Interviewer: What surface does this minibinder cover?

Designer: A mostly helical, lysine-rich patch and its neighbouring loops on the enamine deaminase RidA from Alphaproteobacteria. All structures and binding effects here are computed, not measured.

Interviewer: The target sequence is: MAIKFHNPKSVALAGKYSLGAEVAPDARLLYVSGQVGVDSKGKLGAGIEKQVELTWKNIGQVLKSAGMGYKDIVKITGFITDARYMTAYREVRGRFIGEPYPASTLVVVSGLADPGMMVEIEVVAAK

The 86-residue starting binder is: GKIEALYKFFKIFFSGKKLEVKDGKLRIYIESDDDDEELDEDFEKWKVEQLIESFKEKYGISAKYKMKKEKNKKGKTVFVFIIKLV

Predicted starting complex, target first:
Amino acid sequence: MAIKFHNPKSVALAGKYSLGAEVAPDARLLYVSGQVGVDSKGKLGAGIEKQVELTWKNIGQVLKSAGMGYKDIVKITGFITDARYMTAYREVRGRFIGEPYPASTLVVVSGLADPGMMVEIEVVAAK
Amino acid sequence: GKIEALYKFFKIFFSGKKLEVKDGKLRIYIESDDDDEELDEDFEKWKVEQLIESFKEKYGISAKYKMKKEKNKKGKTVFVFIIKLV
């Protein structure tokens, strides 16, 4: 298996993520540049739910181009511009990410490259 | 039953979309929320295929799908995925 998950009971786990995701030495790696909530024409989605959805669809297109899928993601790093977006971020992510859950970081930041951008997500995948 | 397991599994990944069991098959209706949005047929097919594979890995149950296009009451294209157990 390309990915081994580590969830030691000595570390608290309170969510849909793994504490560690170990990649096999012979797996091929894909680094996906941070994606934002724009459609194929570069138009920002209206509101946080739509922007998170578009972000994940954009990530999916990159995964697909590499012959990978969402299940091959080992690490998610998310950036949102307001803590009030956290519920929508987690709910929409669940429409793309299932068990076994990747390692994950989520940070609230003061802003992204454009003031209309509410979310940016980068991932690492391995297969 | 197995069809109920299929419904519940797909419902997780299609929350907010219409899903129904009809004639022993799972139907998933995918339409854009935005007047300007064109749905990517190849992407939606790919997503369903990924989930069928994940369902087989989790439950040991195979499924196949067909996709057809319909129009909603506003004249917009709706992708209808029809998934049956094998």
């Amino acid at each position: 298996m390309a990915i081994k998950f580590h969830n030691p009971k000595s570390v608290a786990l309170a969510g849909k993520y793994s504490l560690g995701a170990e990649v096999a030495p012979d797996a091929r790696l894909l680094y996906v540049s941070g994606q934002v909530g724009v459609d194929s024409k570069g138009k920002l989605g209206a509101g946080i739910e739509k922007q998170v959805e578009l972000t994940w669809k954009n990530i999916g297109q990159v995964l697909k181009s590499a012959g990978m899928g969402y299940k091959d993601i080992v690490k998610i790093t998310g950036f949102i511009t307001d803590a009030r977006y956290m519920t929508a971020y987690r709910e929409v992510r669940g429409r793309f990410i299932g068990e076994p859950y990747p390692a994950s970081t989520l940070v609230v930041v003061s802003g992204l490259a454009d003031p209309g951008m509410m979310v940016e997500i980068e991932v690492v995948a391995a297969k | 039953g197995k069809i109920e397991a299929l419904y519940k599994f797909f419902k997780i990944f299609f929350s907010g979309k219409k899903l129904e069991v009809k004639d022993g098959k799972l139907r998933i209706y995918i339409e854009s929320d935005d007047d300007d949005e064109e749905l990517d047929e190849d992407f939606e097919k790919w997503k369903v295929e990924q989930l069928i594979e994940s369902f087989k890995e989790k439950y040991g149950i195979s499924a196949k799908y067909k996709m057809k296009k319909e129009k909603n009451k506003k004249g917009k294209t709706v992708f209808v995925f029809i998934i049956k157990l094998v």

How do they meet?

Designer: The binder's second helix lays F43 and W46 around target G60, while F13 in its first helix rests against target F96. Acidic binder residues pair with surrounding lysines. Each mutant is compared with the template, the best design so far.

Interviewer: What happens with F13Y, F43A and E57L?

Designer: Predicted affinity falls sharply, and no reliable pose emerges. The edits remove a ring lying against target K57, G60 and Q61, eliminate a salt bridge to target K71, and add a hydroxyl near target F96. Any could contribute.

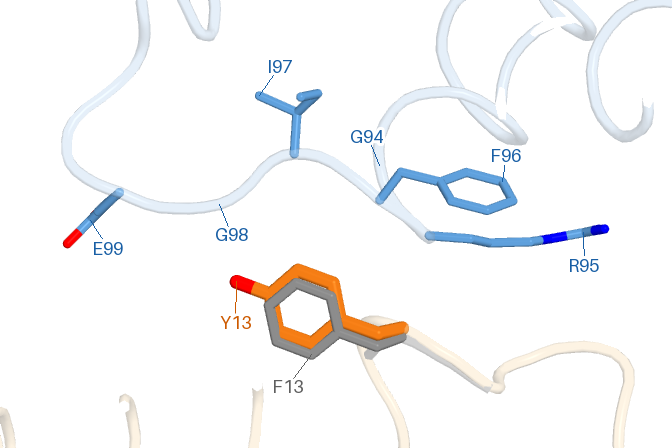
F13Y overlaid on the template's pose near target R95, F96 and G98, with the old side chain gray, the new orange and target residues blue. Dashes in these pictures mark polar contacts in a single prediction; the discussion ignores those that don't recur across predictions.

Interviewer: And D40S?

Designer: It is predicted to destabilize the complex severely. D40, in a binder loop, hydrogen-bonds to target Q61. Serine may be too short to substitute, though the mutant's placement is uncertain.

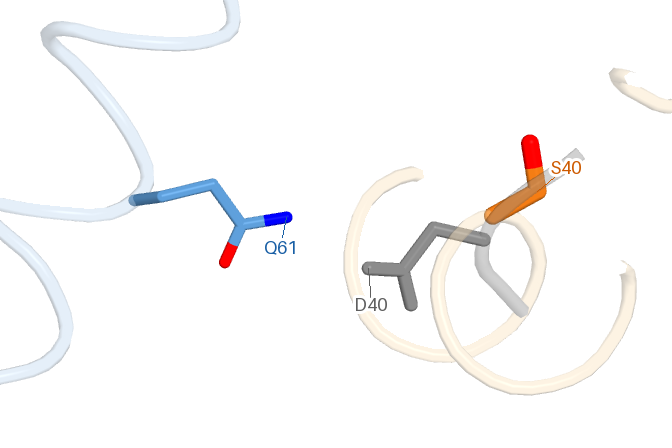
D40S overlaid on the template's pose beside target Q61.

Interviewer: What about F13E?

Designer: This is expected to reduce affinity greatly, leaving no dependable pose. Phenylalanine nestles against target R95, F96 and G98, where burying a carboxylate would probably be costly.

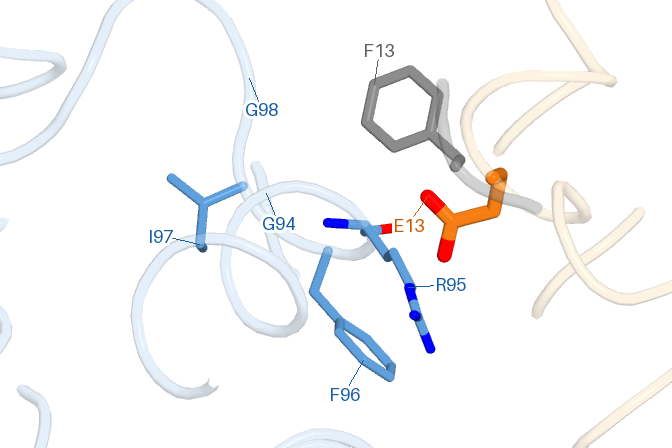
F13E beside target R95, F96 and G98.

Interviewer: F43Y with S54W?

Designer: Predicted affinity rises, and this mutant becomes the template. Y43 stays against target K57, and its hydroxyl hydrogen-bonds to target Y70. Where serine only grazed target K71, W54 covers both it and target G98. Either edit or both may help.

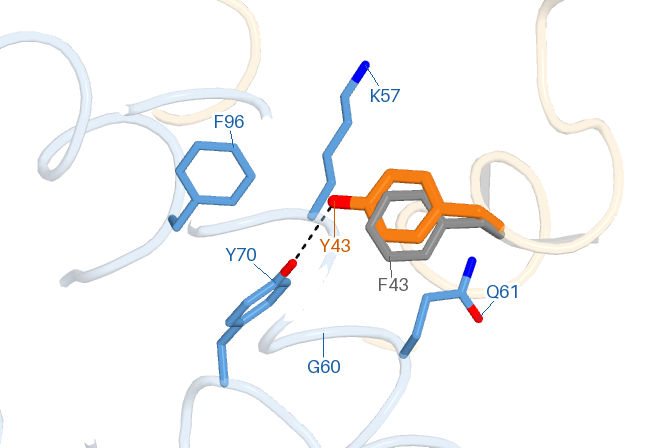
F43Y among target K57, Q61 and Y70.

Interviewer: How do E37L and W54Y fare?

Designer: They are expected to reduce affinity. L37 trades a salt bridge with target K50 for contact with target D39. Y54 shifts from target K71 and G98 to E99, which also pairs with binder K58. Apparently the gains don't cover the losses.

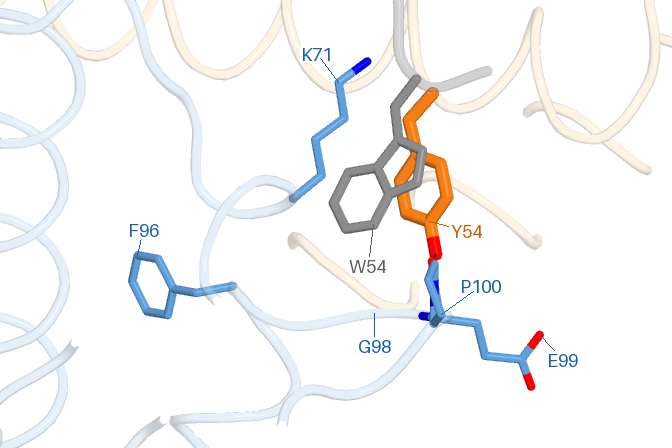
W54Y near target K71, G98 and E99.

Interviewer: D40G and E57H?

Designer: Predicted affinity falls steeply, with no trustworthy pose. Glycine cannot make the side-chain hydrogen bond to target Q61, and mostly neutral histidine is probably a poorer partner for target K71.

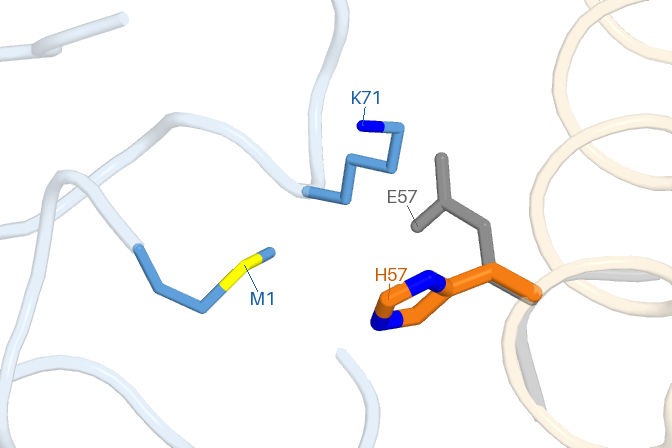
E57H overlaid on the template's pose near target M1 and K71.

Interviewer: What does E57D do alone?

Designer: Predicted affinity holds about level, so the template stays. The shorter acid still reaches target K71, and binder K58 gains a salt bridge to target E99 without evident benefit.

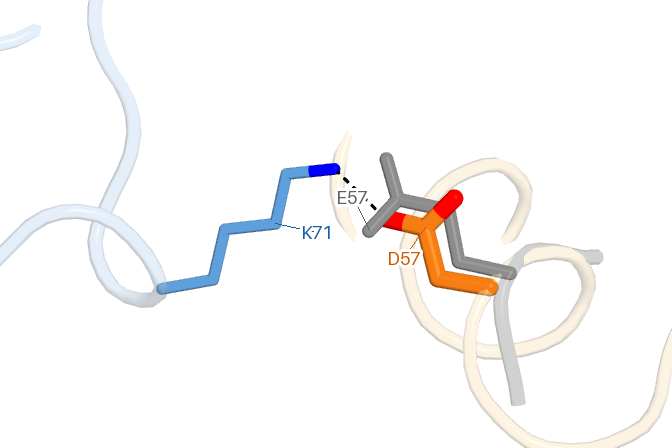
E57D beside target K71.

Interviewer: And I12T, K47F and E57D together?

Designer: They are predicted to stabilize the complex, and all three carry forward. F47 gives up lysine's hydrogen bond to the target R95 backbone and sits against target Y70 and F96, aromatic neighbours that plausibly suit a ring. Binder position 12 remains peripheral, and D57 keeps its salt bridge. Binder E53 now pairs with target K71, while W54 adds contact with target I97 and a hydrogen bond to the target E99 backbone. No single edit can be credited.

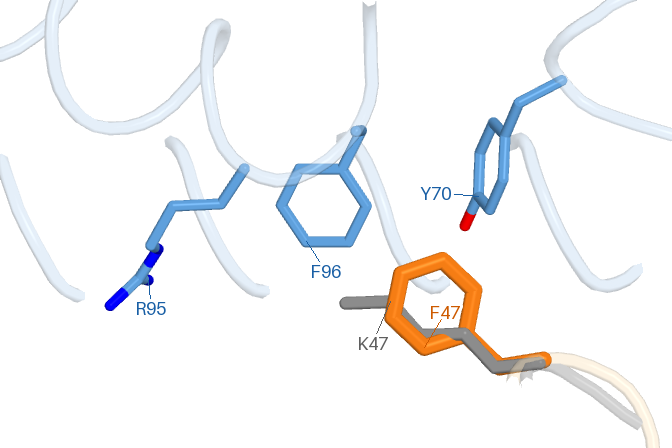
K47F among target Y70, R95 and F96.

Interviewer: W46N?

Designer: Expected affinity falls a long way, and the binder has no clear placement. Tryptophan spans target G60, K64, G69 and Y70. Glycines leave room for a broad ring, which small, polar asparagine probably cannot replace.

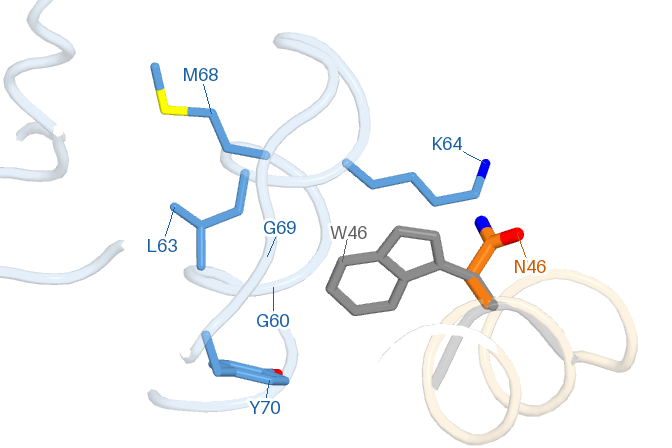
W46N overlaid on the template's pose near target G60, K64 and Y70.

Interviewer: What about F47L, E53D and W54F?

Designer: Together they are predicted to destabilize the complex greatly. L47 keeps target Y70 but loses F96, and D53 lets go of target K71. F54 touches only target G98 and E99, without the backbone hydrogen bond, and binder K58 loses its salt bridge. Similar chemistry with less reach seems insufficient.

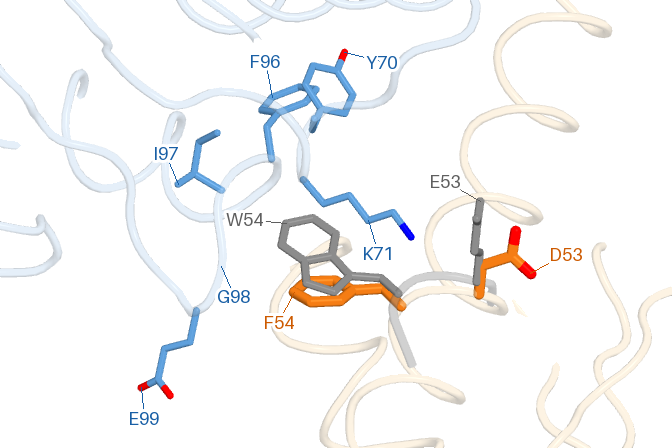
W54F and E53D near target Y70, K71, G98 and E99.

Interviewer: F13V, E53R and K58G?

Designer: Predicted affinity falls heavily, with no credible pose. Valine offers target F96 less surface, arginine brings positive charge toward target K71, and glycine removes the salt bridge to target E99. Their effects can't be separated.

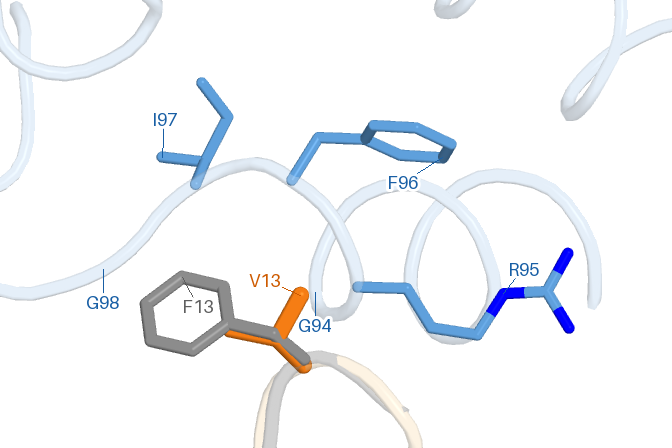
F13V overlaid on the template's pose near target R95, F96 and G98.

Interviewer: How about D40Y with D42V?

Designer: The pair is expected to reduce affinity. Y40 leans on target K57 instead of hydrogen-bonding to target Q61, and V42 loses a glancing contact with target K64. The binder's acidic loop also changes partners, losing two salt bridges, gaining another and bringing D35 near target D39, which may repel it.

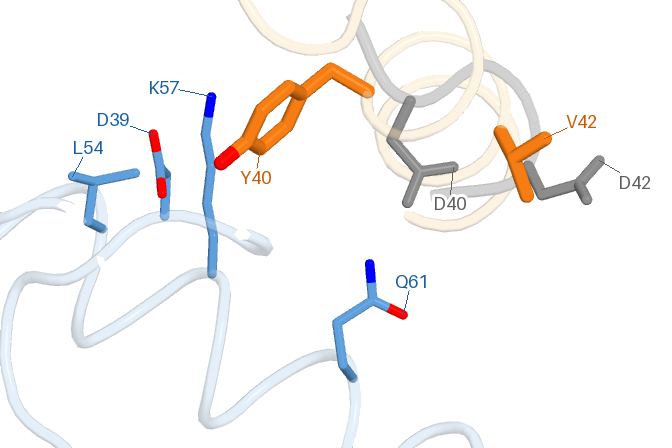
D40Y and D42V with target D39, K57 and Q61.

Interviewer: K17H, W46Q and E53W?

Designer: These are predicted to destabilize the complex drastically, leaving its geometry unresolved. Binder K17 has no lasting target contact, so the likelier causes are losing the ring over target G60 and the acid beside target K71.

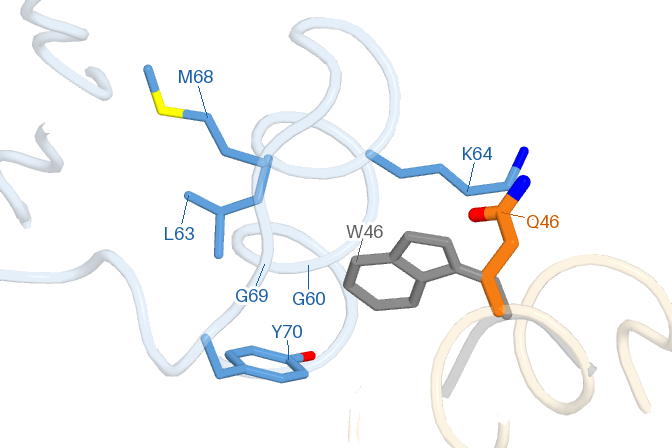
W46Q overlaid on the template's pose near target G60, K64 and Y70.

Interviewer: What follows from Y43F, F47K and W54S?

Designer: Predicted affinity falls. These restore the starting residues: F43 cannot hydrogen-bond to target Y70, K47 exchanges contact with that tyrosine for its old bond to the target R95 backbone, and S54 merely brushes target K71. This supports the template's three aromatics as a group.

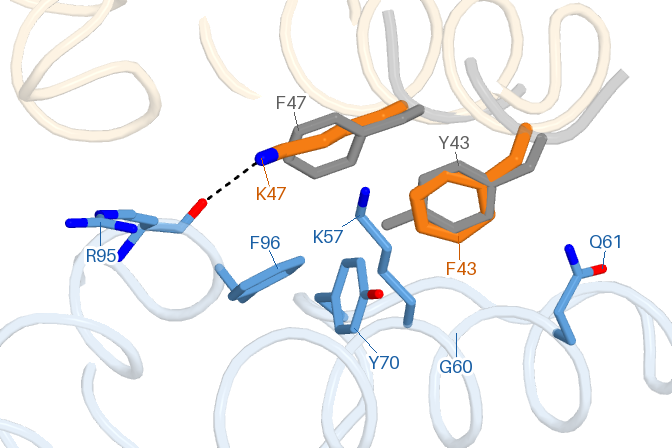
Y43F and F47K among target K57, Y70, R95 and F96.

Interviewer: E37I and D40R?

Designer: They are expected to reduce affinity severely, and no convincing pose remains. The acids that engage target K50 and Q61 are gone, and arginine may be unwelcome among the target's lysines.

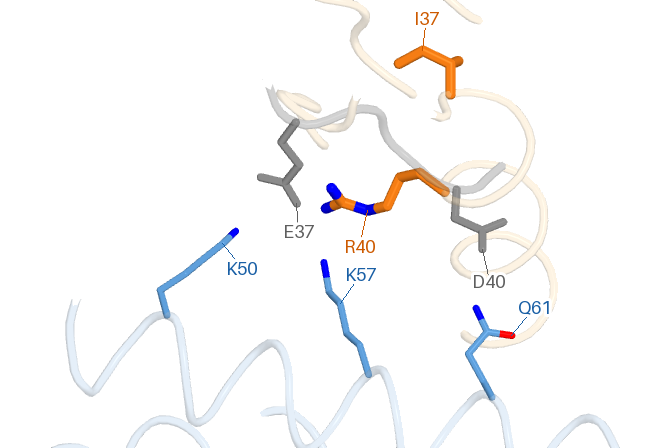
E37I and D40R overlaid on the template's pose near target K50, K57 and Q61.

Interviewer: And D34P?

Designer: It is expected to enhance affinity, and joins the template. Neither residue makes steady contact with the target, so proline may act by reshaping the loop. Binder D33 leaves the like-charged target E53, and both D33 and D36 pair with target K50. The earlier bridges from binder D36 to target K43 and binder E37 to target K50 disappear.

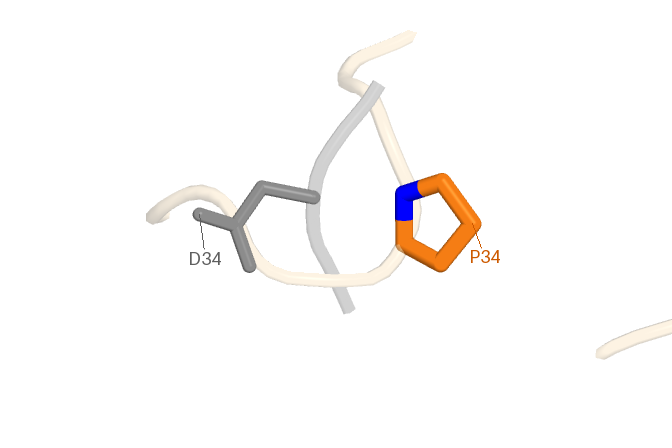
D34P, with no target residue close enough to draw.

Interviewer: S15A?

Designer: Predicted affinity is essentially unchanged, and serine stays. Although S15 hydrogen-bonds to target R95 in the starting design, in this template it only skims that residue, as does alanine.

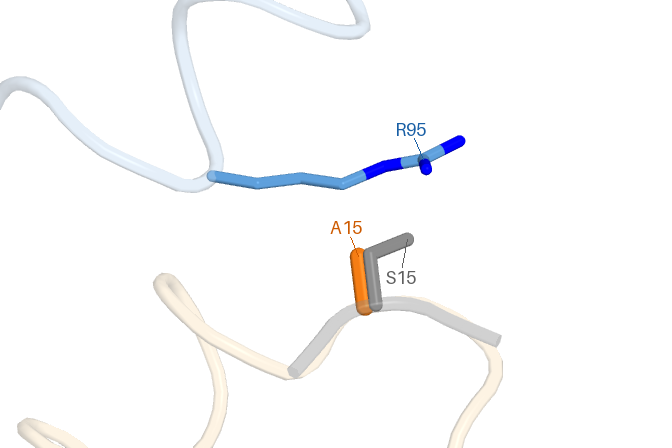
S15A beside target R95.

Interviewer: What about Y43F, F47Y and W54T?

Designer: Modelled affinity falls. Y47 keeps its aromatic neighbours and adds a hydrogen bond to the target R95 backbone. However, F43 loses the bond to target Y70, and T54 surrenders nearly all of tryptophan's contacts, losses that probably outweigh the gain.

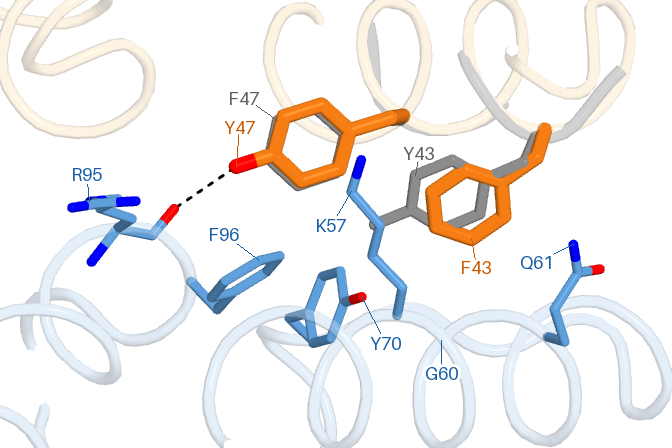
Y43F and F47Y among target Q61, Y70, R95 and F96.

Interviewer: And K68E?

Designer: Expected affinity hardly moves, so the template is kept. This position lies on the binder's third strand, where neither side chain holds a target contact.

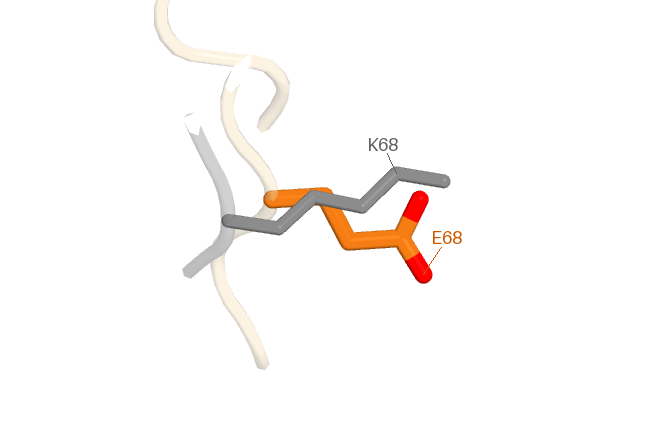
K68E, with no target residue near enough to show.

Interviewer: Which design is best overall?

Designer: The one carrying I12T, D34P, F43Y, K47F, S54W and E57D. Its predicted affinity is far above the starting design's, and its interface is modelled with confidence.

Its sequence is: GKIEALYKFFKTFFSGKKLEVKDGKLRIYIESDPDDEELDEDYEKWFVEQLIEWFKDKYGISAKYKMKKEKNKKGKTVFVFIIKLV

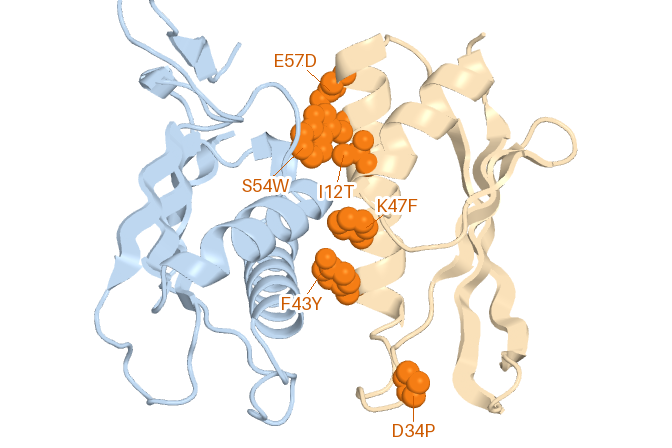
The final complex, with the target pale blue, the binder pale orange and side chains that differ from the start as orange spheres.

Interviewer: What does this target want from a binder?

Designer: The predictions favor large aromatics across the middle of the site. Binder F13 covers target R95, F96 and G98, while W46 covers target G60, L63, K64 and Y70; single edits support both. Combined edits support Y43 hydrogen-bonding to target Y70, F47 against target Y70 and F96, and W54 reaching from target K71 to the E99 backbone.

Around that core, they favor complementary polar groups: binder D40 for target Q61, D33 and D36 for target K50, and either acid at binder position 57 for target K71, with proline at 34 in the loop. The model also pairs binder E44 with target K57 and binder K58 with target E99, though neither is tested alone.

The changes to avoid, by these predictions, are swapping the central rings for small or charged side chains, replacing D40, and probably placing positive charge opposite the target's lysines.